The target was the antitoxin SocA-like Panacea domain-containing protein, possibly a single domain of it.

Target sequence: MGFLYIYDMELKSTDYARLIQYAAQKLHMVRLNKTQINKILFYVYGVYYAETNNLLFEDDSPKVWPYGPVFPIVNKKINPDEIITSFPKDVLYEFNKHSKALELVKTAVNAMYNMSALSLTQWSHQEGSPWYDTLYIKNDKGDICGQNKWNTPIPKELIKNYFLEPKNRIKQ

Starting minibinder sequence: MSKLDKMAKVIKKIMKEIKKALKNPKVTEEQKEMAEQAMEQGEEILEDIKVEKKKEKNGKGSKDFEDFFV

Predicted structure:
């Protein structure tokens, strides 16, 4: 029988994290550590949501960790020492359907591949960032009066609004 | 004390606080796993600080993050 069965699959957080690893290795011959992968993924996730009003993936979302936003599933499952040469065909098929996400990953990796985990952490901790505004509790006068728990989900609308501002995007 | 030395102290303080929190017997397995991963992240950043201090002695610092954003 000549029918092709088309699987409708959903790309996962780890698929895009591995794409970031692949792009860093392929374009720049570098292997990113877990902190770098998470921060670059946070940028891609946020910009994609701001530009398309769609989530890049739904199996995870960024959480407030001590050193900035982290996708816990990615942080647990990704092997930063893995050399990635290919992807499963069904994953490649889905990547090709989402060319805007592919271009965004390429742009982000090209701009951020050589930033240290320290620099990326400093970036993610800036006042007014989604991490900062999720972590710190402010009173009616705008003063910090407390902190939310570690692993608190970063509200998607904070992420979207932050990356809607051109100053928070990689200039082309 | 240099800016990088001050940052290393902050990272080490956070790591010490994580270790202290792990001694609480009510810590869930999920919280323990997250804390262990946060300790690993702290070690990564401390290593980056060592590398950055070496580059500063040689006149080669990492790129400033703001150089990539408008």
């Amino acid at each position: 029988m000549g029918f092709l069965y088309i699987y409708d699959m959903e790309l996962k957080s780890t698929d895009y994290a591995r794409l970031i690893q692949y792009a860093a290795q392929k374009l720049h011959m570098v292997r990113l550590n877990k902190t770098q992968i998470n921060k670059i993924l946070f940028y891609v996730y946020g910009v994609y949501y701001a530009e398309t009003n769609n989530l890049l993936f739904e199996d995870d979302s960024p959480k407030v960790w001590p050193y900035g936003p982290v996708f816990p599933i990615v942080n647990k499952k990704i092997n930063p020492d893995e050399i990635i040469t290919s992807f499963p065909k069904d994953v490649l098929y889905e990547f090709n359907k989402h060319s805007k996400a592919l271009e965004l990953v390429k742009t982000a990796v090209n701009a951020m591949y050589n930033m240290s985990a320290l620099s990326l952490t400093q970036w993610s901790h800036q006042e007014g960032s989604p991490w900062y505004d999720t972590l710190y509790i402010k009173n009616d006068k705008g003063d910090i009066c407390g902190q939310n728990k570690w692993n608190t989900p970063i509200p998607k609308e904070l992420i979207k609004n932050y990356f809607l501002e051109p100053k928070n995007r990689i200039k082309q | 004390m240099s800016k990088l030395d001050k940052m290393a102290k902050v990272i080490k303080k956070i790591m010490k606080e994580i270790k202290k929190a792990l001694k609480n017997p009510k810590v869930t397995e999920e919280q323990k796993e997250m804390a262990e991963q946060a300790m690993e992240q702290g070690e990564e950043i401390l290593e980056d600080i060592k590398v950055e201090k070496k580059k500063e002695k040689n006149g080669k610092g990492s790129k400033d993050f703001e150089d990539f954003f408008v």

All structures and outcomes here were computed, and none was confirmed by experiment.

## Candidate 1: Gln41

With isoleucine in place of the binder's Gln41, predicted binding was essentially unaffected. Glutamine, on the second helix, had rested against the target's Tyr67, and isoleucine reached Trp65 as well. However, the binder's Ala38 lost touch with the target's Pro66, perhaps offsetting the gain. The starting design remained the reference.

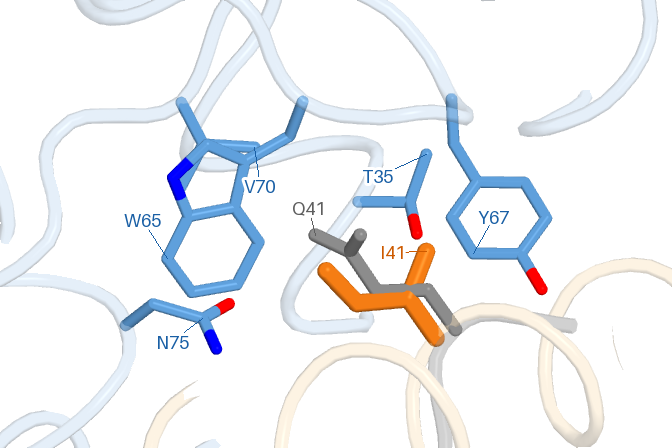
Isoleucine (orange) in place of Gln41 (gray), with target residues including Trp65 and Tyr67 in blue. The close-ups each come from a single predicted structure, whose polar contacts are dashed; a bond that most other predictions lack is treated as absent in the text.

## Candidate 2: Lys3, Glu33 and Ile45

Upon introducing arginine in place of Lys3, threonine in place of Glu33 and methionine in place of Ile45, the complex was predicted to form less readily. No reliable pose emerged. Lys3 had only grazed the target, but Glu33 had formed a salt bridge with its Lys76, and Ile45 had nestled against its Tyr67, Leu118 and Thr121. Disturbing either site could have been costly.

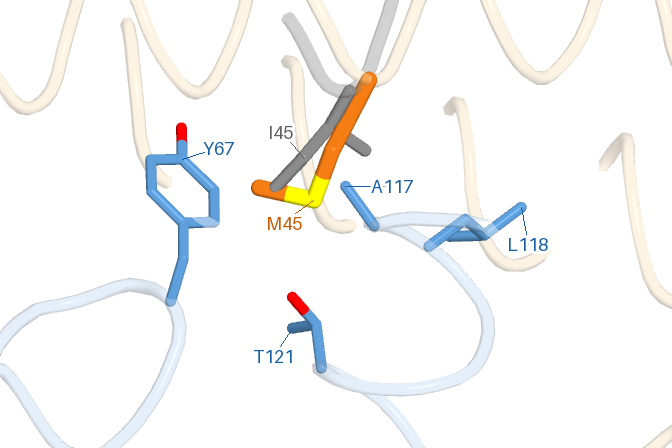
Methionine in place of Ile45, near the target's Tyr67, Leu118 and Thr121.

## Candidate 3: Val70

The substitution of isoleucine in place of the binder's Val70 was neutral for predicted affinity. This terminal valine had touched the target's Lys171 and shared a backbone hydrogen bond with Lys167. Isoleucine lay against Pro166, Lys167 and Lys171 but lacked that bond, and it was not kept.

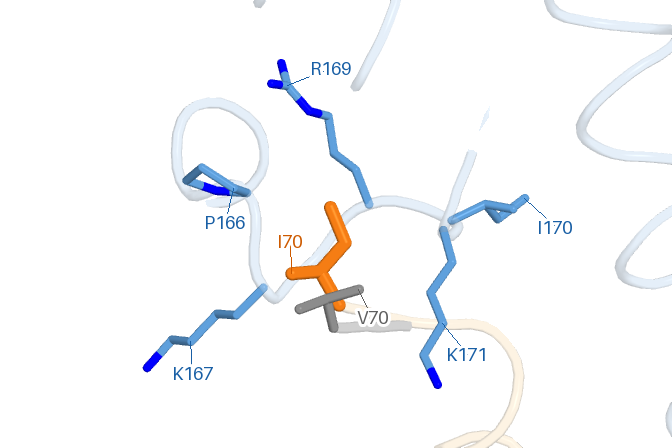
Isoleucine in place of Val70, beside the target's Pro166, Lys167 and Lys171.

## Candidate 4: Glu44, Ile45 and Val70

The outcome of serine in place of Glu44, asparagine in place of Ile45 and glutamate in place of Val70 was a predicted loss of binding. The binder could not be placed with confidence. Glu44 had hydrogen-bonded to the target's Thr35, which serine might not reach, and the other substitutions put polar groups where hydrophobic ones had met the target. Their effects could not be separated.

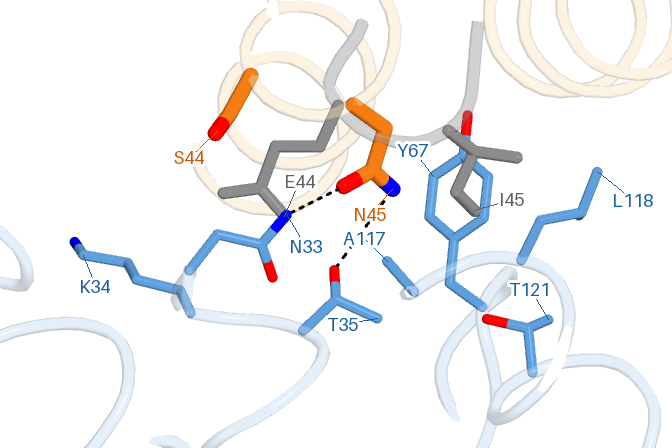
Serine in place of Glu44 and asparagine in place of Ile45, near the target's Thr35, Tyr67 and Leu118.

## Candidate 5: Asp48

With tyrosine in place of Asp48, modelled binding was worse, and no dependable pose was found. The aspartate, on the second helix, had hydrogen-bonded to the backbone of the target's Ala117 and Leu118. A small carboxylate is well suited to accepting bonds from backbone amides near the start of a helix, a role that a bulky ring probably could not fill.

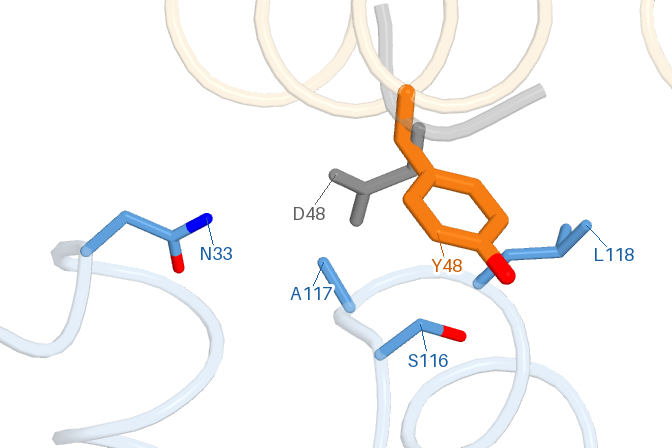
Tyrosine in place of Asp48, beside the target's Ser116, Ala117 and Leu118.

## Candidate 6: Phe68

Upon introducing tyrosine in place of Phe68, the complex was predicted to form far more readily. In the binder's tail, phenylalanine had leaned on the target's Ala111 and Met115. Tyrosine gave up Ala111 but kept Met115 and a backbone bond to Lys171, and added a hydrogen bond to Asn114. The binder's Asp67 and Val70 also gained backbone bonds, to the target's Lys171 and Arg169 respectively, suggesting that the hydroxyl helped settle the whole tail. This candidate became the reference.

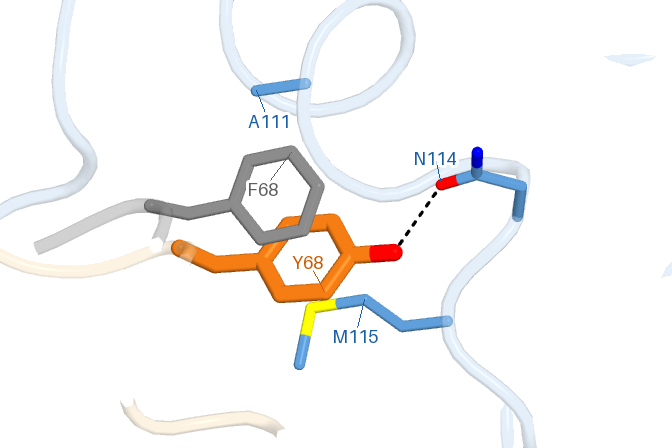
Tyrosine in place of Phe68, with the target's Ala111, Asn114 and Met115.

## Candidate 7: Val10

The substitution of glutamate in place of Val10 left predicted affinity about the same. Neither side chain at this first-helix position made lasting contact with the target, which probably explained why a new charge mattered so little. The reference was unchanged.

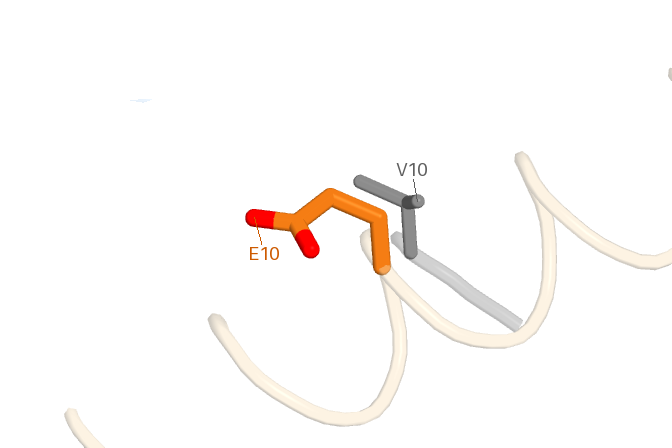
Glutamate in place of Val10, with no target residue near enough to draw.

## Candidate 8: Glu44

The outcome of arginine in place of Glu44 was a large predicted loss of binding. Arginine still touched the target's Asn33 but lost glutamate's hydrogen bonds to the side chain and backbone of Thr35. Its side chain donates hydrogen bonds, whereas a backbone amide needs an acceptor, and its positive charge may also have been unwelcome near the target's Lys34.

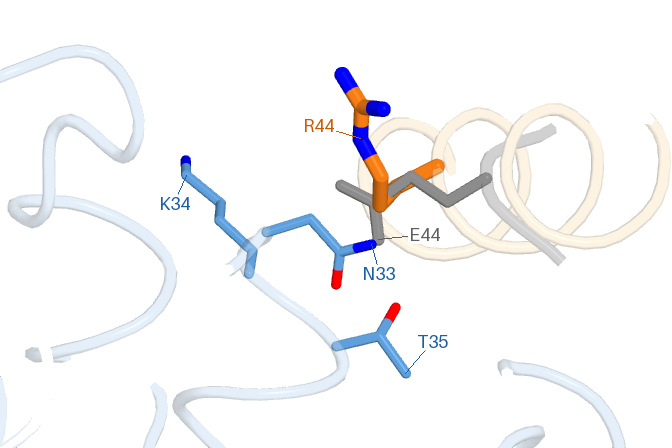
Arginine in place of Glu44, near the target's Asn33, Lys34 and Thr35.

## Candidate 9: Glu44

With serine in place of Glu44, predicted binding was worse. Serine held no persistent contact with the target, and the binder's Asp48, one turn along, lost its bond to the target's Ala117. Merely avoiding a positive charge was not enough, so the site seemed to need glutamate's reach and its carboxylate.

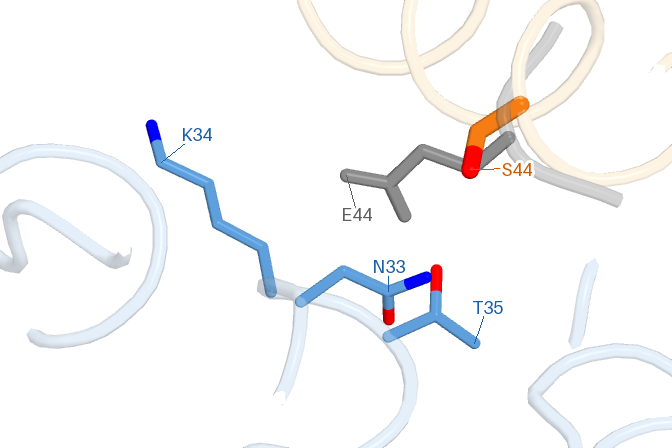
Serine in place of Glu44, with the target's Asn33, Lys34 and Thr35.

## Candidate 10: Gly42

Upon introducing alanine in place of Gly42, the complex was predicted to form more readily. Glycine had scarcely reached the target's Tyr67, whereas alanine sat against it. The binder's Ile11 and Gln41 gained hydrogen bonds to the target's Tyr67 and Thr35, respectively. The methyl group plausibly filled a small gap and steadied the second helix, since alanine favors helices more than glycine does. This became the reference, carrying Ala42 and Tyr68.

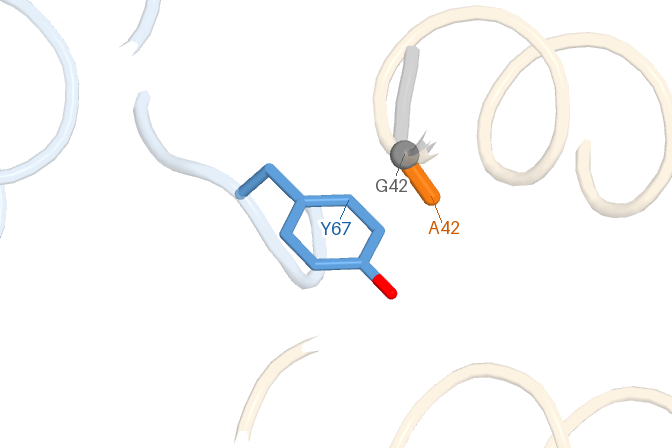
Alanine in place of Gly42, beside the target's Tyr67.

## Candidate 11: Met7, Ala38 and Asp48

The substitutions of lysine in place of Met7, valine in place of Ala38 and asparagine in place of Asp48 together sharply reduced predicted affinity. No trustworthy pose remained. Met7 had touched the target's Gln122, Ala38 its Pro66, and Asp48 had bonded to its Ala117 and Leu118 backbone. Added charge, added bulk or the missing carboxylate could each have contributed.

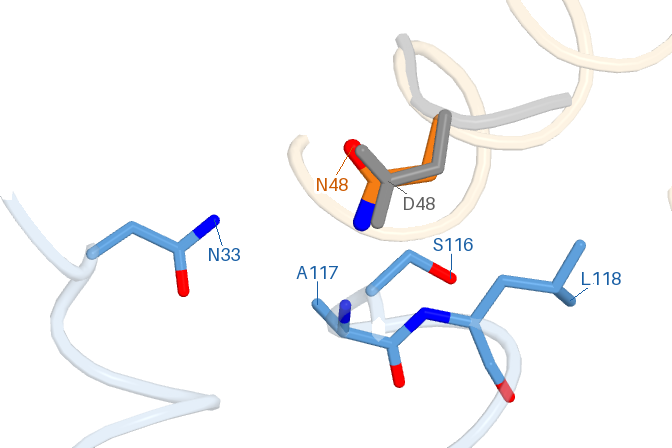
Asparagine in place of Asp48, laid onto the reference's pose near the target's Ser116, Ala117 and Leu118.

## Candidate 12: Glu40, Phe65 and Tyr68

The outcome of tyrosine in place of Glu40, tyrosine in place of Phe65 and leucine in place of Tyr68 was a predicted loss of binding. Tyr40 touched the target's Lys34 but could not preserve glutamate's salt bridge to it. Tyr65 left the target's Trp123 and Gln126 for Leu118, keeping Gln122. Leu68 lost the contacts with the target's Asn114, Met115 and Lys171, bonding through its backbone to His125 instead. The tail had apparently shifted, though no single substitution could be blamed.

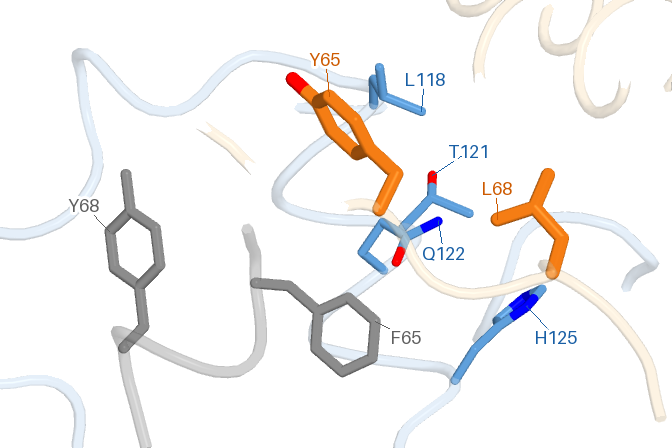
Leucine in place of Tyr68 and tyrosine in place of Phe65, near the target's Leu118, Gln122 and His125, with the reference laid onto the new pose.

## Candidate 13: Phe65

With glycine in place of Phe65, computed binding was worse. The ring had lain against the target's Gln122, Trp123 and Gln126, while glycine only brushed Met115. The binder's Asp64 gained bonds to the target's Ser116, but Tyr68 lost its hold on Asn114 and Met115. An aromatic side chain at position 65 seemed to help position the tail.

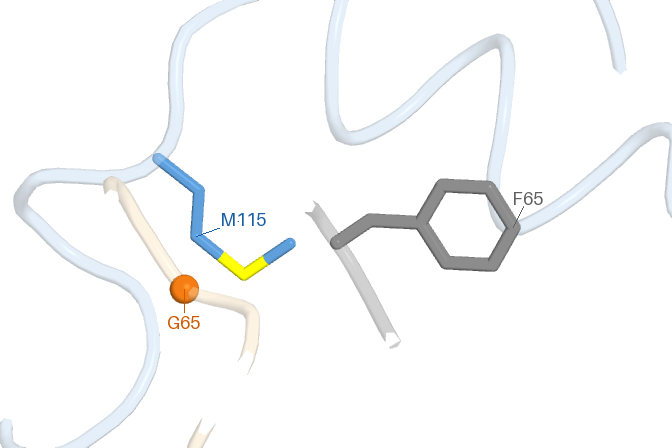
Glycine in place of Phe65, near the target's Met115, with the reference laid onto the new pose.

## Candidate 14: Glu44

Upon introducing serine in place of Glu44, now alongside Ala42, the complex was predicted to form far less readily. Serine hydrogen-bonded to the target's Asn33, but glutamate's bonds to Thr35 vanished, as did the one from the binder's Gln41. A bond to Asn33 was apparently a poor exchange for the hold on Thr35.

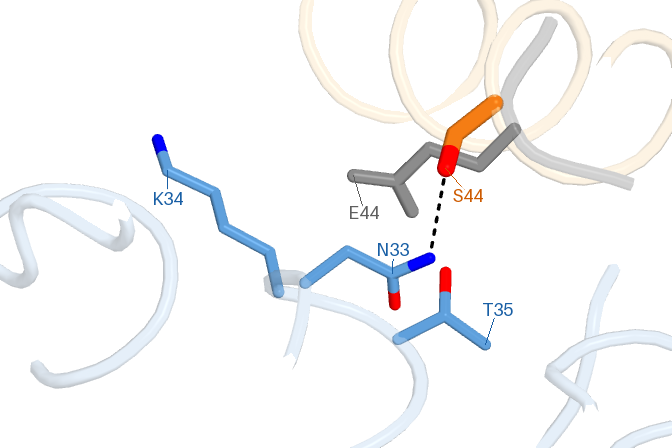
Serine in place of Glu44, beside the target's Asn33, Lys34 and Thr35.

## Candidate 15: Val10, Ile45 and Phe65

The substitutions of glutamate in place of Val10, leucine in place of Ile45 and tyrosine in place of Phe65 together enhanced predicted affinity. Glu10 stayed clear of the target. Leu45 kept isoleucine's target partners, Tyr67, Ala117, Leu118 and Thr121, and Tyr65 kept Gln122, Trp123 and Gln126. Glu44 even lost its bond to the target's Thr35 backbone, keeping the one to the side chain, so the contacts did not explain the gain. Glu10 alone had been neutral earlier, hinting at a subtly better fit at position 45 or 65. All three were carried into the new reference.

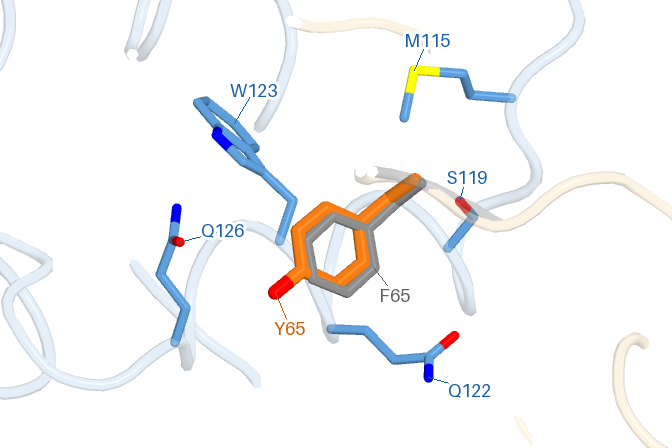
Tyrosine in place of Phe65, with the target's Gln122, Trp123 and Gln126.

## Candidate 16: Glu17

The outcome of glutamine in place of Glu17 was no real change in predicted binding. Neither residue engaged the target consistently from this first-helix position, so the charge appeared dispensable. The reference stood.

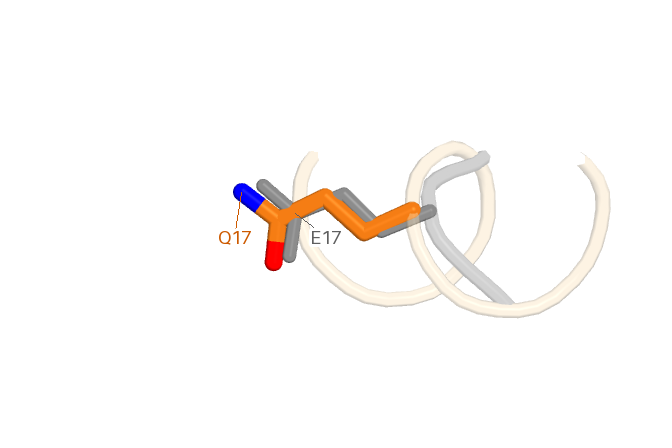
Glutamine in place of Glu17, with no target residue within drawing range.

## Candidate 17: Ala42

With isoleucine in place of Ala42, predicted binding was much worse. Although larger, isoleucine made only glancing contact with the target's Pro66 and Tyr67. Along the same helix, Met34, Leu45 and Asp48 lost contacts with the target's Trp150, Leu118 and Ala117, respectively. A space that suited a methyl group was probably too tight for a branched side chain, which would have nudged the helix out of position.

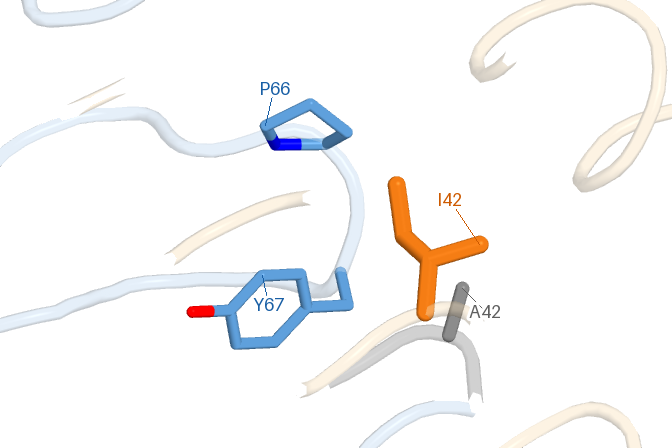
Isoleucine in place of Ala42, near the target's Pro66 and Tyr67.

## Candidate 18: Gln31, Gln41 and Val70

Upon introducing asparagine in place of Gln31, threonine in place of Gln41 and alanine in place of Val70, the complex was predicted to form about as readily. Asn31 gained a hydrogen bond to the target's Asn151. Thr41 traded a hydrogen bond to the target's Thr35 for close contact with Thr35 and Tyr67. Ala70 lost the target's Lys171 but kept the backbone bond to Arg169. Gains and losses may have cancelled, and none of these substitutions was kept.

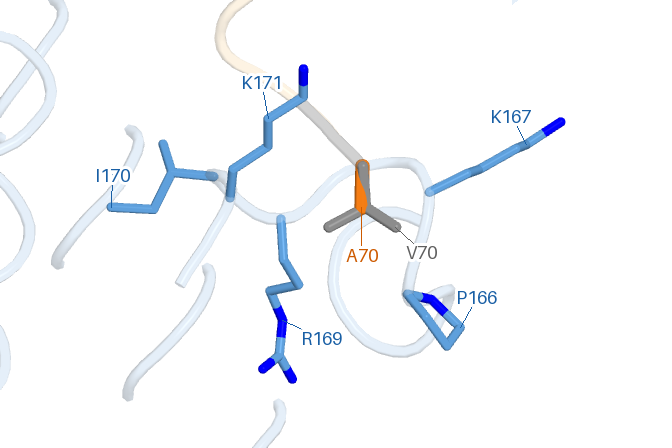
Alanine in place of Val70, near the target's Lys167, Arg169 and Lys171.

## The resulting design

Candidate 15 was the best overall, with Glu10, Ala42, Leu45, Tyr65 and Tyr68 distinguishing it from the start. Its predicted binding was far better than the starting design's, and its interface was modelled with confidence.

Final sequence: MSKLDKMAKEIKKIMKEIKKALKNPKVTEEQKEMAEQAMEQAEELLEDIKVEKKKEKNGKGSKDYEDYFV

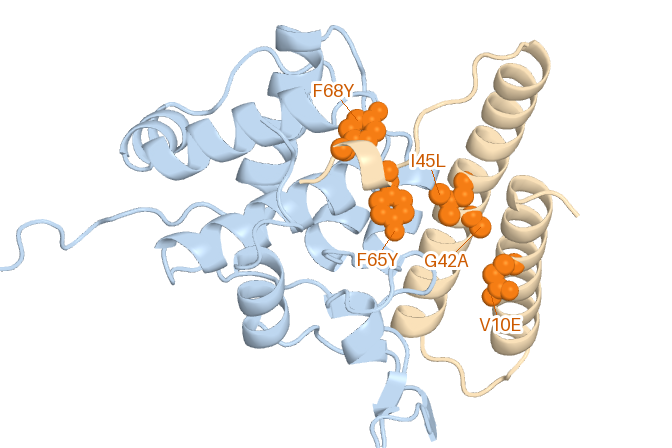
The final complex, with the target in pale blue, the binder in pale orange and the side chains that differ from the start as orange spheres.

## What the predictions favored

On the binder's second helix, the predictions favored a close fit around the target's Tyr67, with alanine at position 42 and a hydrophobic residue, leucine in the best design, at 45. On either side they favored carboxylates, with Glu44 reaching the target's Thr35 and Asp48 meeting the backbone of its Ala117 and Leu118.

In the tail, they favored an aromatic ring at 65 against the target's Gln122 and Trp123, and tyrosine at 68 to pair with its Asn114 and rest on Met115. The binder's Ile11, Ile14, Met34 and Phe69 also lined the interface but were never varied. Positions 10, 17, 41 and 70 tolerated the single substitutions tried.

The changes to avoid, by these predictions, were bulk at 42 or 48, a short or positively charged side chain at 44, and removal of the ring at 65.